Substitutions in a nanobody against a Leptospira cysteine-rich repeat protein

The target was a cysteine-rich repeat domain protein from Leptospira, or possibly one domain of it. Its site consisted of a largely helical surface and neighbouring loops.

Target sequence: MKSFYFFTLIIPIYFAIDAAPKKEPPLGLCQKEIGTFCQDRNILNQLMECLKKDESRLSSSCKHQLGSLIEEFKTKMESCKDDRAKFCRWVVPGGGRIIKCLKDRETEISTFCKETLKELYKPLN

Starting nanobody sequence: QVQLQESGGGLVQAGGSLRLSCAASGSTGPFPSMGWYRQAPGKQREFVAISRRSGTYYAGSVKGRFTISRDNAKNTVYLQMNSLEPEDTAVYYCNVVFSFRFYWGQGTQVTVSA

The two are predicted to dock like this:
């Protein structure tokens, strides 16, 4: 009795997915890496931190996609600059600590900063 | 939402040049990152070049032959491709990042004949 392998399911699906000009889930070129060592992350910020921790294990395409999100994160966090200075000045950077501090002050921070936090805390599922 | 229009692809002989363009519309710029990826038949989409505030970045296989540039006033990114090789044959996709999402164009075919 001979069993089939699942080789054909992976290859055809992979080719068909990447043609459409539409909004994709974040880090679509990192799907293999996410499934291998970051599958337990359900918030965008947590996923970015996980992938950055193991940057040497990333394919070139995943690494550069992650770099583009990090660049946007830095740009967007400039809209929170005054809120950080007012409410989170003494918080040590890293580990999402400044973002959590701002989130805890959500009723007091600017609309632009609030919108940025919404995107960073949006569930990935 | 962001819409991307690529142009400039085509058929060229090895050693030749092409210039790709991609105009972004539907949202305000400037975008933090604008760039190019490519996909050859039977292969995963791969990084080619990207322009960020932090600088420009190139895949090793294209460094020295391809040059990325951008015009923020027009929300347009360019890829000058010189010394083209048959291995550069692929669909080239423009990419921007907006609201932590990746937007892709429909792609433009580049074919390099021996």
């Amino acid at each position: 009795m001979k069993s089939f392998y699942f080789f054909t399911l992976i290859i055809p699906i992979y080719f068909a997915i990447d043609a459409a000009p539409k909004k994709e889930p974040p880090l679509g070129l990192c799907q293999k890496e996410i499934g291998t060592f970051c599958q337990d992350r359900n918030i965008l910020n947590q996923l970015m931190e996980c992938l950055k921790k193991d940057e040497s294990r990333l394919s070139s395409s995943c690494k550069h996609q992650l770099g583009s999100l990090i660049e946007e994160f830095k740009t967007k966090m400039e809209s929170c600059k005054d809120d950080r200075a007012k409410f989170c000045r003494w918080v040590v950077p890293g580990g999402g600590r400044i973002i959590k501090c701002l989130k805890d002050r959500e009723t007091e921070i600017s609309t632009f900063c609030k919108e940025t936090l919404k995107e960073l805390y949006k569930p990935l599922n | 939402q962001v819409q991307l229009q690529e142009s400039g692809g085509g058929l060229v002989q090895a050693g030749g040049s092409l210039r790709l363009s991609c105009a972004a519309s539907g949202s305000t710029g400037p975008f933090p990152s604008m760039g190019w990826y490519r996909q050859a038949p039977g292969k995963q989409r791969e990084f080619v070049a990207i322009s960020r505030r932090s600088g420009t970045y190139y895949a090793g296989s294209v460094k020295g032959r391809f040059t990325i540039s951008r015009d923020n006033a027009k929300n347009t990114v360019y890829l000058q491709m010189n010394s083209l090789e048959p291995e550069d044959t692929a669909v080239y996709y423009c990419n921007v990042v907006f609201s932590f999402r990746f937007y892709w164009g429909q792609g433009t075919q580049v074919t390099v004949s021996a």

Residues are numbered sequentially along each chain, not by an antibody scheme. The target's helices presented H64, S68, E71, E72 and E119 alongside the hydrophobic L44, L69 and F73, while its loops supplied K23, E24, P26 and K122. All structures and binding outcomes described here were computational estimates, and none was measured. Each round was compared with the working design, meaning the best one found up to that point.

Round 1 tried F98->Y in the binder's CDR3, where the phenylalanine only grazed target E72. The variant was predicted to be as effective a binder as the working design, and was set aside. Tyrosine made the same glancing contact, so its added hydroxyl probably had little to act on.

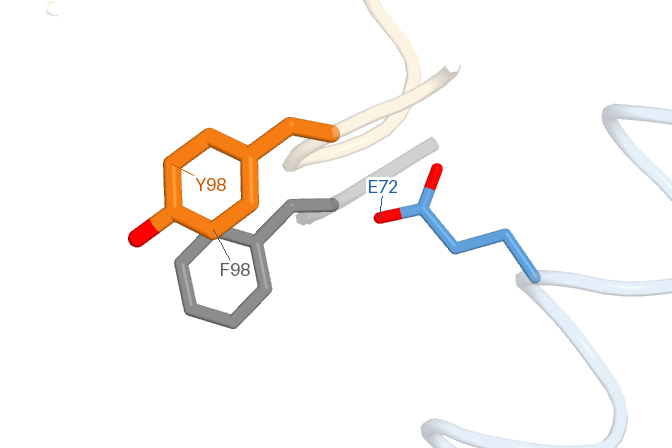
Binder F98->Y near target E72, with the old side chain in gray, the new one in orange and the target in blue. Throughout, dashed lines are the polar contacts of just the one model drawn; some don't hold up in repeat predictions, and the text doesn't count them.

Round 2 made S99->N in CDR3, at a serine whose backbone hydrogen-bonded to target E72. The substitution was predicted to benefit binding, and it entered the working design. Asparagine kept that bond and also rested against target E119, while binder Y37 gained a hydrogen bond to the backbone of target Q65. The longer side chain plausibly reached surface that serine could not.

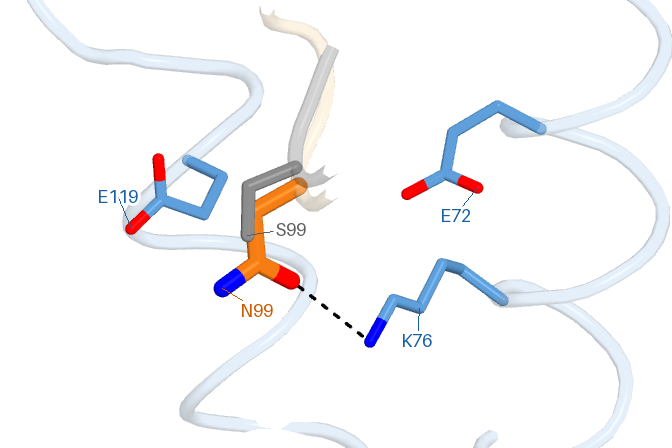
Binder S99->N with target E72, K76 and E119.

Round 3 paired P32->A in CDR1 with F102->E in CDR3. The proline had touched target E71, E72 and T75, and the phenylalanine had lain against P26, Q65, S68 and L69. The variant's modelled binding paralleled that of the working design, which was retained. Alanine kept only target E71, and glutamate only Q65, now with a hydrogen bond. That bond may have offset the lost packing, but the substitutions were not tested separately.

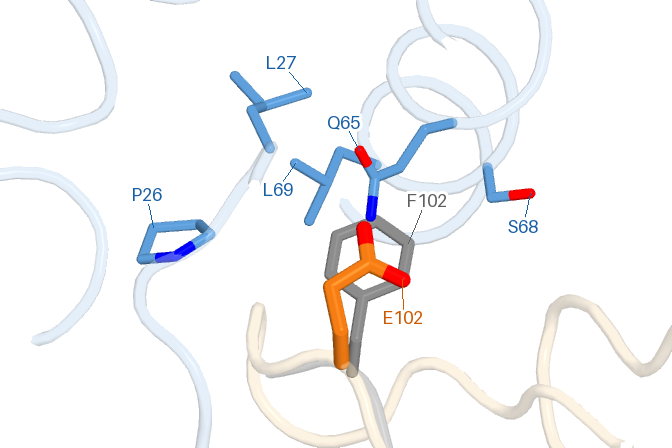
Binder F102->E with target P26, Q65, S68 and L69.

Round 4 introduced V97->A in CDR3, where valine sat against target S68 and E72. Put simply, the binder was expected to stick just as before, and valine stayed. Alanine had no lasting contact with the target, but binder S33 now hydrogen-bonded to target S68, which may have compensated.

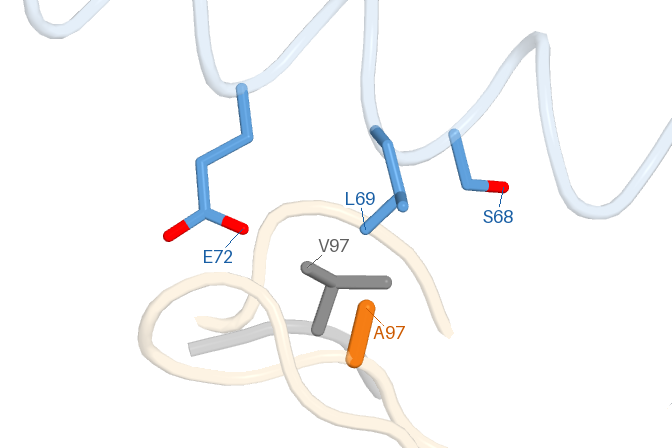
Binder V97->A with target S68, L69 and E72.

Round 5 tested S54->T in CDR2, where serine hydrogen-bonded to target E71 through both backbone and side chain. The variant was computed to be an equally effective binder and was not adopted. Threonine merely brushed E71, and binder R53 lost its salt bridge to target E78. The contacts did not explain why these losses were tolerated.

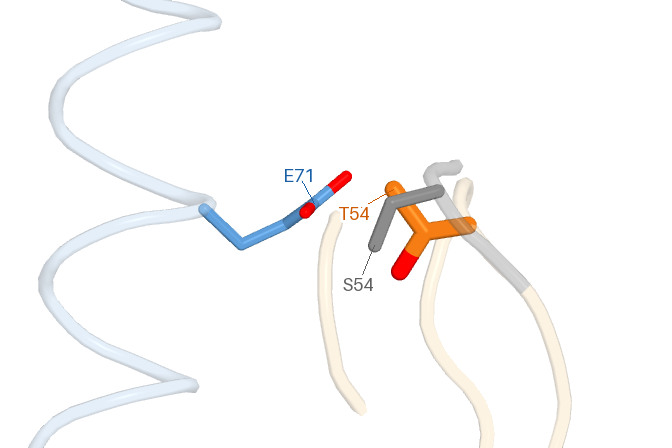
Binder S54->T beside target E71.

Round 6 reversed a charge in CDR3 with R101->D. The arginine had lain close to target K122, which is also positive. This substitution was predicted to help binding and was carried forward alongside N99. Aspartate nestled against target K23 and formed a salt bridge with it, and binder F102 gained a backbone-to-backbone hydrogen bond with target E24. The likely reason was that repulsion gave way to attraction in a patch flanked by lysines.

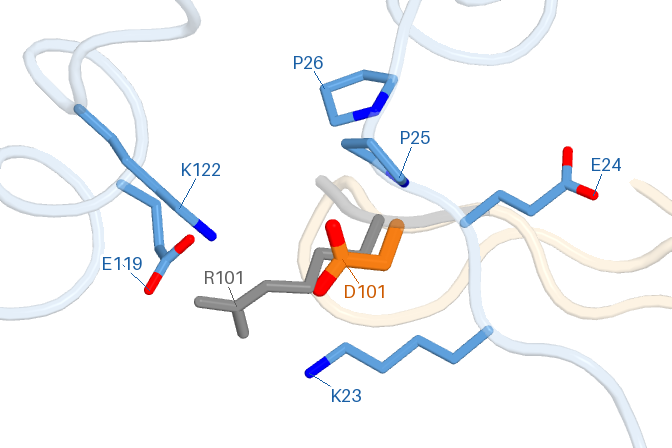
Binder R101->D with target K23, E24, P26 and K122.

Round 7 made F100->Q in CDR3. The ring had been surrounded by target L44, L69, E72, F73, K76, E119 and L120, with the residue's backbone hydrogen-bonded to E72. The variant's predicted binding fell far below that of the working design, and it was dropped. Glutamine kept the backbone bond and hydrogen-bonded to target E119, but no longer packed against E72, K76 or L120. In this setting, its polar contacts apparently did not repay the loss of the ring.

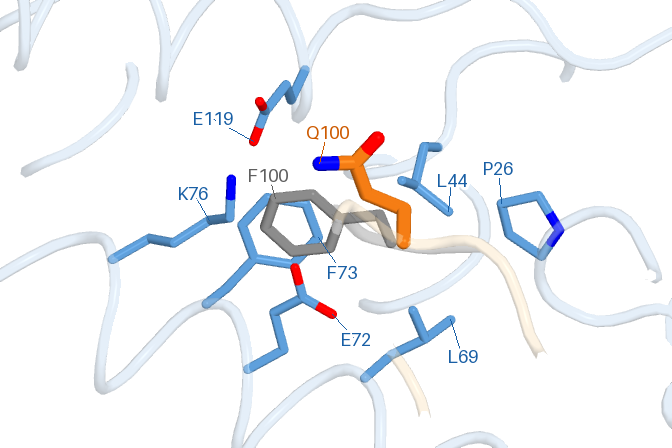
Binder F100->Q among target L44, L69, E72, F73 and E119.

Round 8 tried R52->Y in CDR2, where arginine hydrogen-bonded to the backbone of target H64 and lay along G67 and E71. The binder was expected to hold on just as tightly, so arginine remained. Tyrosine reproduced those contacts and added a hydrogen bond to the H64 side chain. This suggested that reach and hydrogen bonding mattered more here than positive charge.

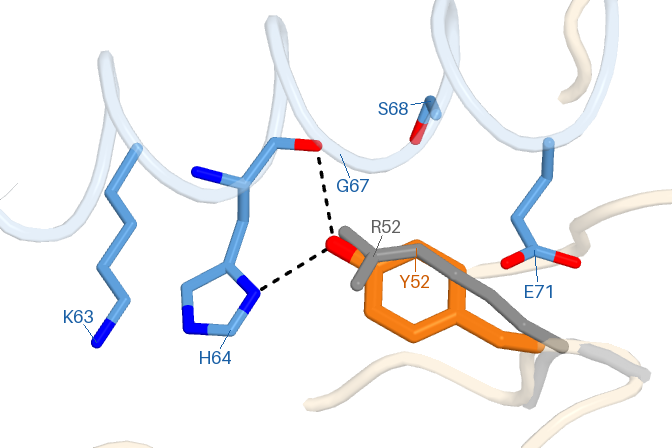
Binder R52->Y with target H64, G67, S68 and E71.

Round 9 introduced P30->T at a CDR1 position with no persistent target contact. The result was modelled as an equally effective binder, leaving the working design unchanged. Threonine did not engage the target either, probably because the position lay outside the interface.

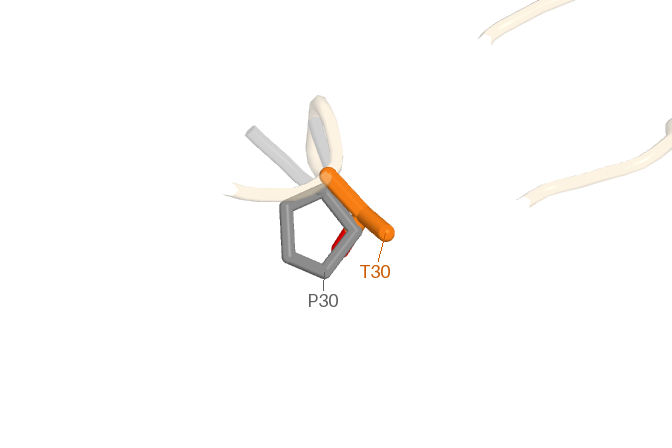
Binder P30->T, with no target residue near enough to be shown.

Round 10 tested R52->K, again replacing the arginine that spanned target H64, G67 and E71. The substitution was predicted to be detrimental and was rejected. Lysine touched only E71, and binder R53 lost its backbone hydrogen bond to that residue. Lysine preserved the charge but not the H64 and G67 contacts shared by arginine and tyrosine, which likely explained the difference. A conservative substitution can still miss the feature a site uses.

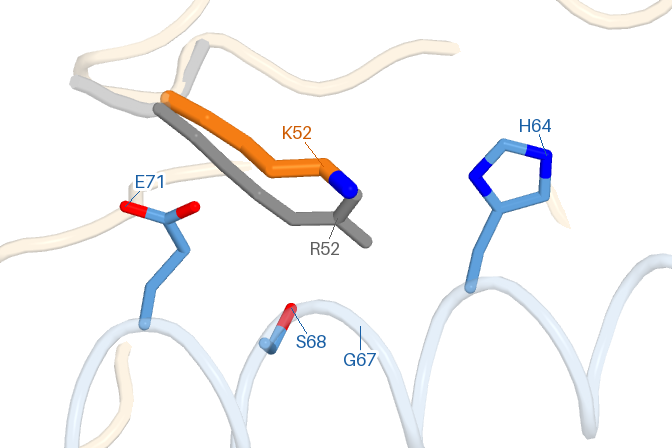
Binder R52->K with target H64, G67, S68 and E71.

Round 11 made Y57->W in CDR2, where tyrosine leaned on target H64. The variant's computed binding matched that of the working design, and tyrosine was kept. Tryptophan leaned on the same histidine, so the larger ring seemed to offer nothing extra. Elsewhere, binder D101 gained a salt bridge to target K122 without evident benefit.

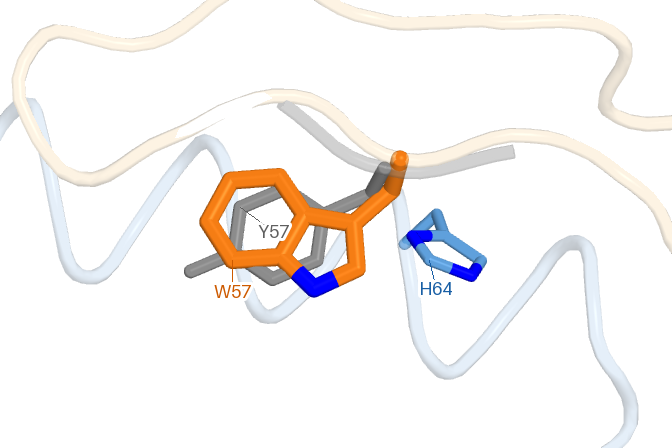
Binder Y57->W beside target H64.

Round 12 tried F100->L, replacing the ring lodged among target L44, L69, F73 and their neighbours. The binder was predicted to stick far less tightly, and the variant was discarded. Leucine retained most of the packing but lost target K76 and the backbone hydrogen bond to E72. Hydrophobic character alone therefore seemed insufficient, perhaps because the smaller, branched side chain neither filled the space as the ring did nor offered polar bonds in exchange.

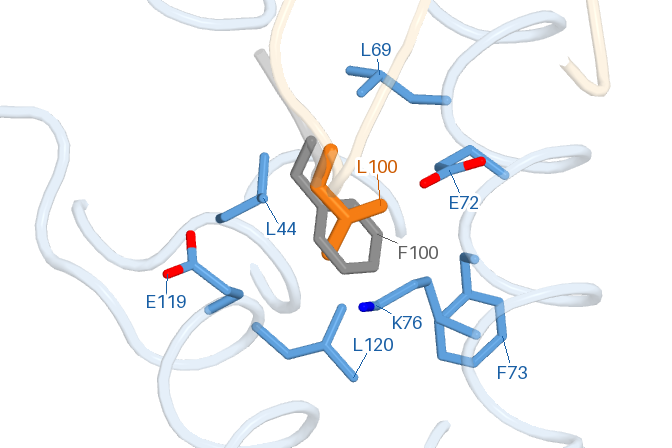
Binder F100->L among target L44, L69, E72, F73, K76 and L120.

Round 13 combined Y57->N with F100->W, changing both the tyrosine on target H64 and the ring among target L44, L69 and F73. In the prediction, this variant underperformed the working design, and neither substitution was kept. Asparagine still touched H64. Tryptophan hydrogen-bonded to target E119 but lost L69, and binder N99 no longer packed against E119. The bulkier ring may have fitted less well, though the decline could not be assigned to either substitution alone.

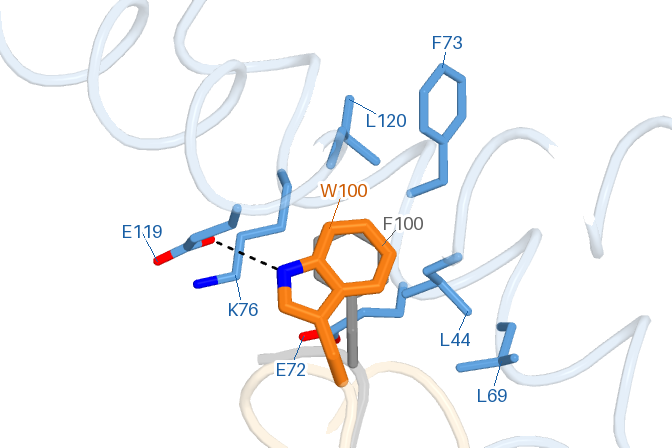
Binder F100->W among target L44, L69, E72, F73 and E119.

Round 14 repeated F98->Y, now with N99 and D101 in the binder and the phenylalanine still only skimming target E72. The binder was again expected to stick just as before, and F98 stayed. Tyrosine remained at the fringe of E72, suggesting that the altered neighbours had given it no new role.

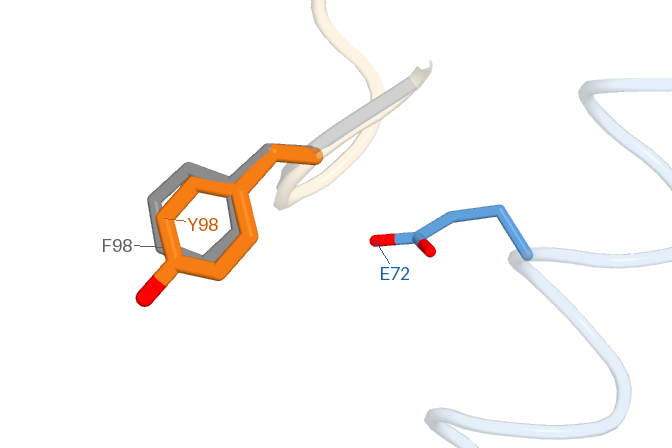
Binder F98->Y beside target E72.

Round 15 introduced P32->H in CDR1, where proline then rested on target E71 and T75. The substitution was predicted to be neutral and was not taken up. Histidine kept only T75, while binder Y37 and W104 picked up contacts with target S61 and L29, respectively. Together with round 3, this suggested a tolerant position.

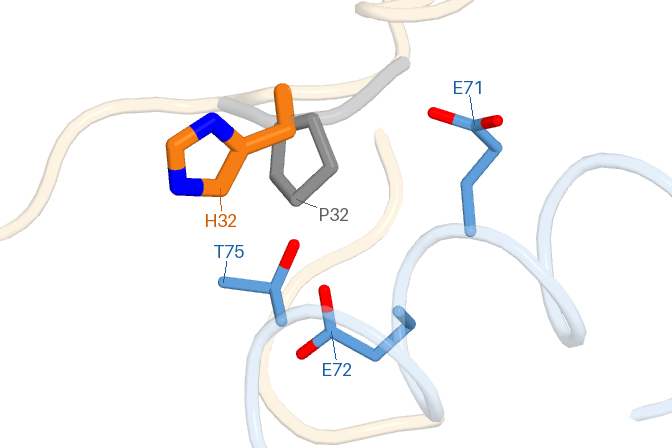
Binder P32->H with target E71, E72 and T75.

Round 16 joined F98->L with N99->S. The phenylalanine had scarcely met target E72, while the asparagine had a backbone bond to E72 and touched E119. The variant was computed to be a weaker binder, so the working design stood. Leucine remained peripheral, and serine kept the backbone bond but lost E119. Undoing round 2 was a plausible cause, although a contribution from leucine could not be excluded.

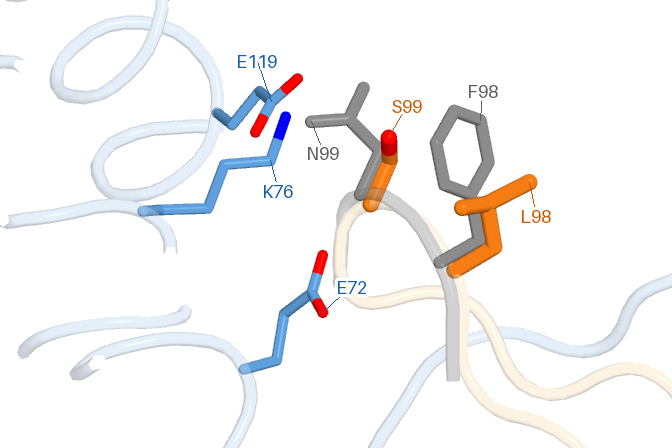
Binder F98->L and N99->S with target E72, K76 and E119.

Round 17 combined V97->N with F100->Q. The valine had sat against target S68 and E72, and the phenylalanine had occupied the patch around target L44, L69 and F73. The variant's predicted binding outperformed that of the working design, and both substitutions were carried forward.

Binder N97 hydrogen-bonded to target E72 and the backbone of S68. Binder Q100 packed against target P26, L44, L69 and F73, kept its backbone bond to E72, and made side-chain hydrogen bonds to E72, E119 and K122. This variant differed from that of round 7 only by V97->N, so the asparagine turned a large predicted loss into a gain. It may have positioned the loop so that glutamine could satisfy its polar groups, which are costly to bury without partners. V97->N was never tried alone, so its value beside phenylalanine remained unknown.

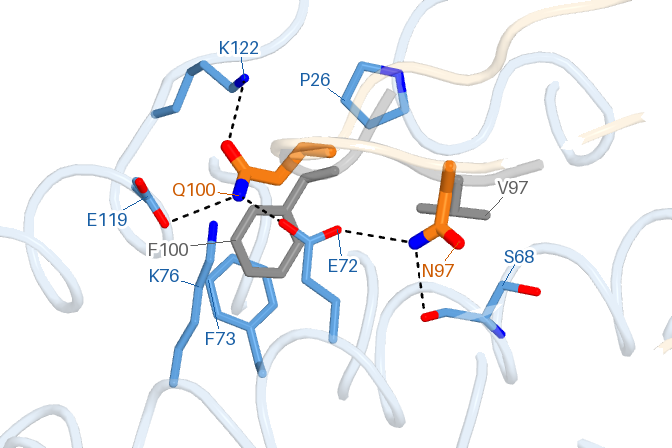
Binder V97->N and F100->Q with target S68, E72, F73, E119 and K122.

Round 18 tested R53->H in CDR2, where arginine hydrogen-bonded to target E71 through its backbone. The binder was expected to stick as tightly as before, and arginine was retained. Histidine made the same bond, which presumably depended little on the side chain.

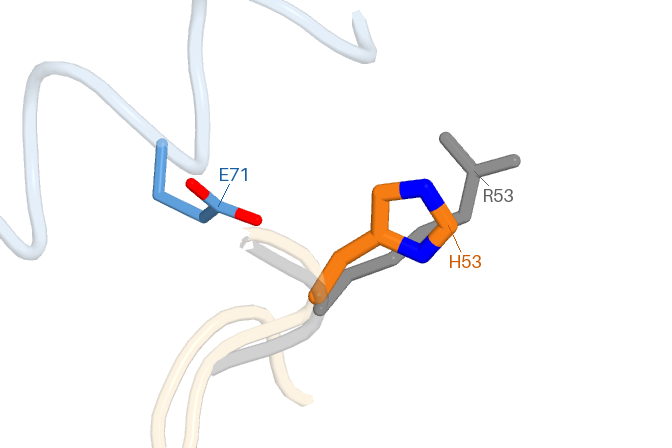
Binder R53->H beside target E71.

The best design overall came from round 17 and carried V97->N, S99->N, F100->Q and R101->D. It was predicted to bind far better than the starting nanobody, and its interface was modelled with confidence.

Final nanobody sequence: QVQLQESGGGLVQAGGSLRLSCAASGSTGPFPSMGWYRQAPGKQREFVAISRRSGTYYAGSVKGRFTISRDNAKNTVYLQMNSLEPEDTAVYYCNVNFNQDFYWGQGTQVTVSA

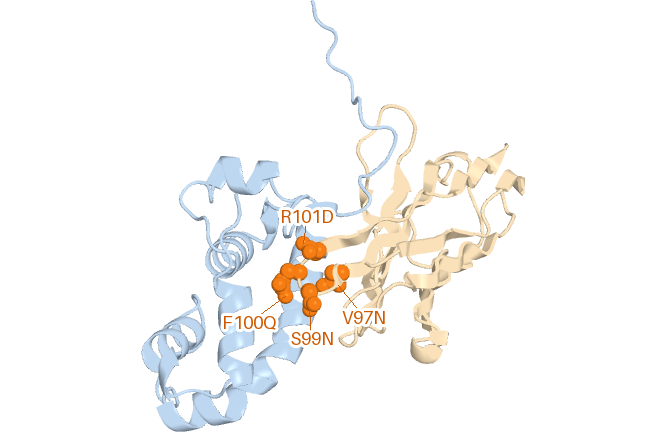
The whole final complex, with the target in pale blue, the binder in pale orange and the side chains changed from the start as orange spheres.

For this target, the predictions favored a CDR3 that linked the helical surface around target S68, E72 and E119 to the loop around K23. That meant an acidic side chain at binder position 101, facing the target's lysines, and asparagine rather than serine at 99. Position 100 depended on its company: phenylalanine did best beside V97, but glutamine together with N97 did better still. In CDR2, the predictions favored a side chain at 52, such as arginine or tyrosine, that could reach the backbone of target H64. Binder Y37, F47, F102, Y103 and W104 supplied further packing, while positions 30, 32, 53, 54, 57 and 98 each accepted a substitution without predicted gain.

The choices disfavored by the predictions were arginine at binder position 101, lysine at 52, leucine at 100, and glutamine at 100 without asparagine at 97. Tryptophan at 100 was also suspect, although it was seen only alongside another substitution.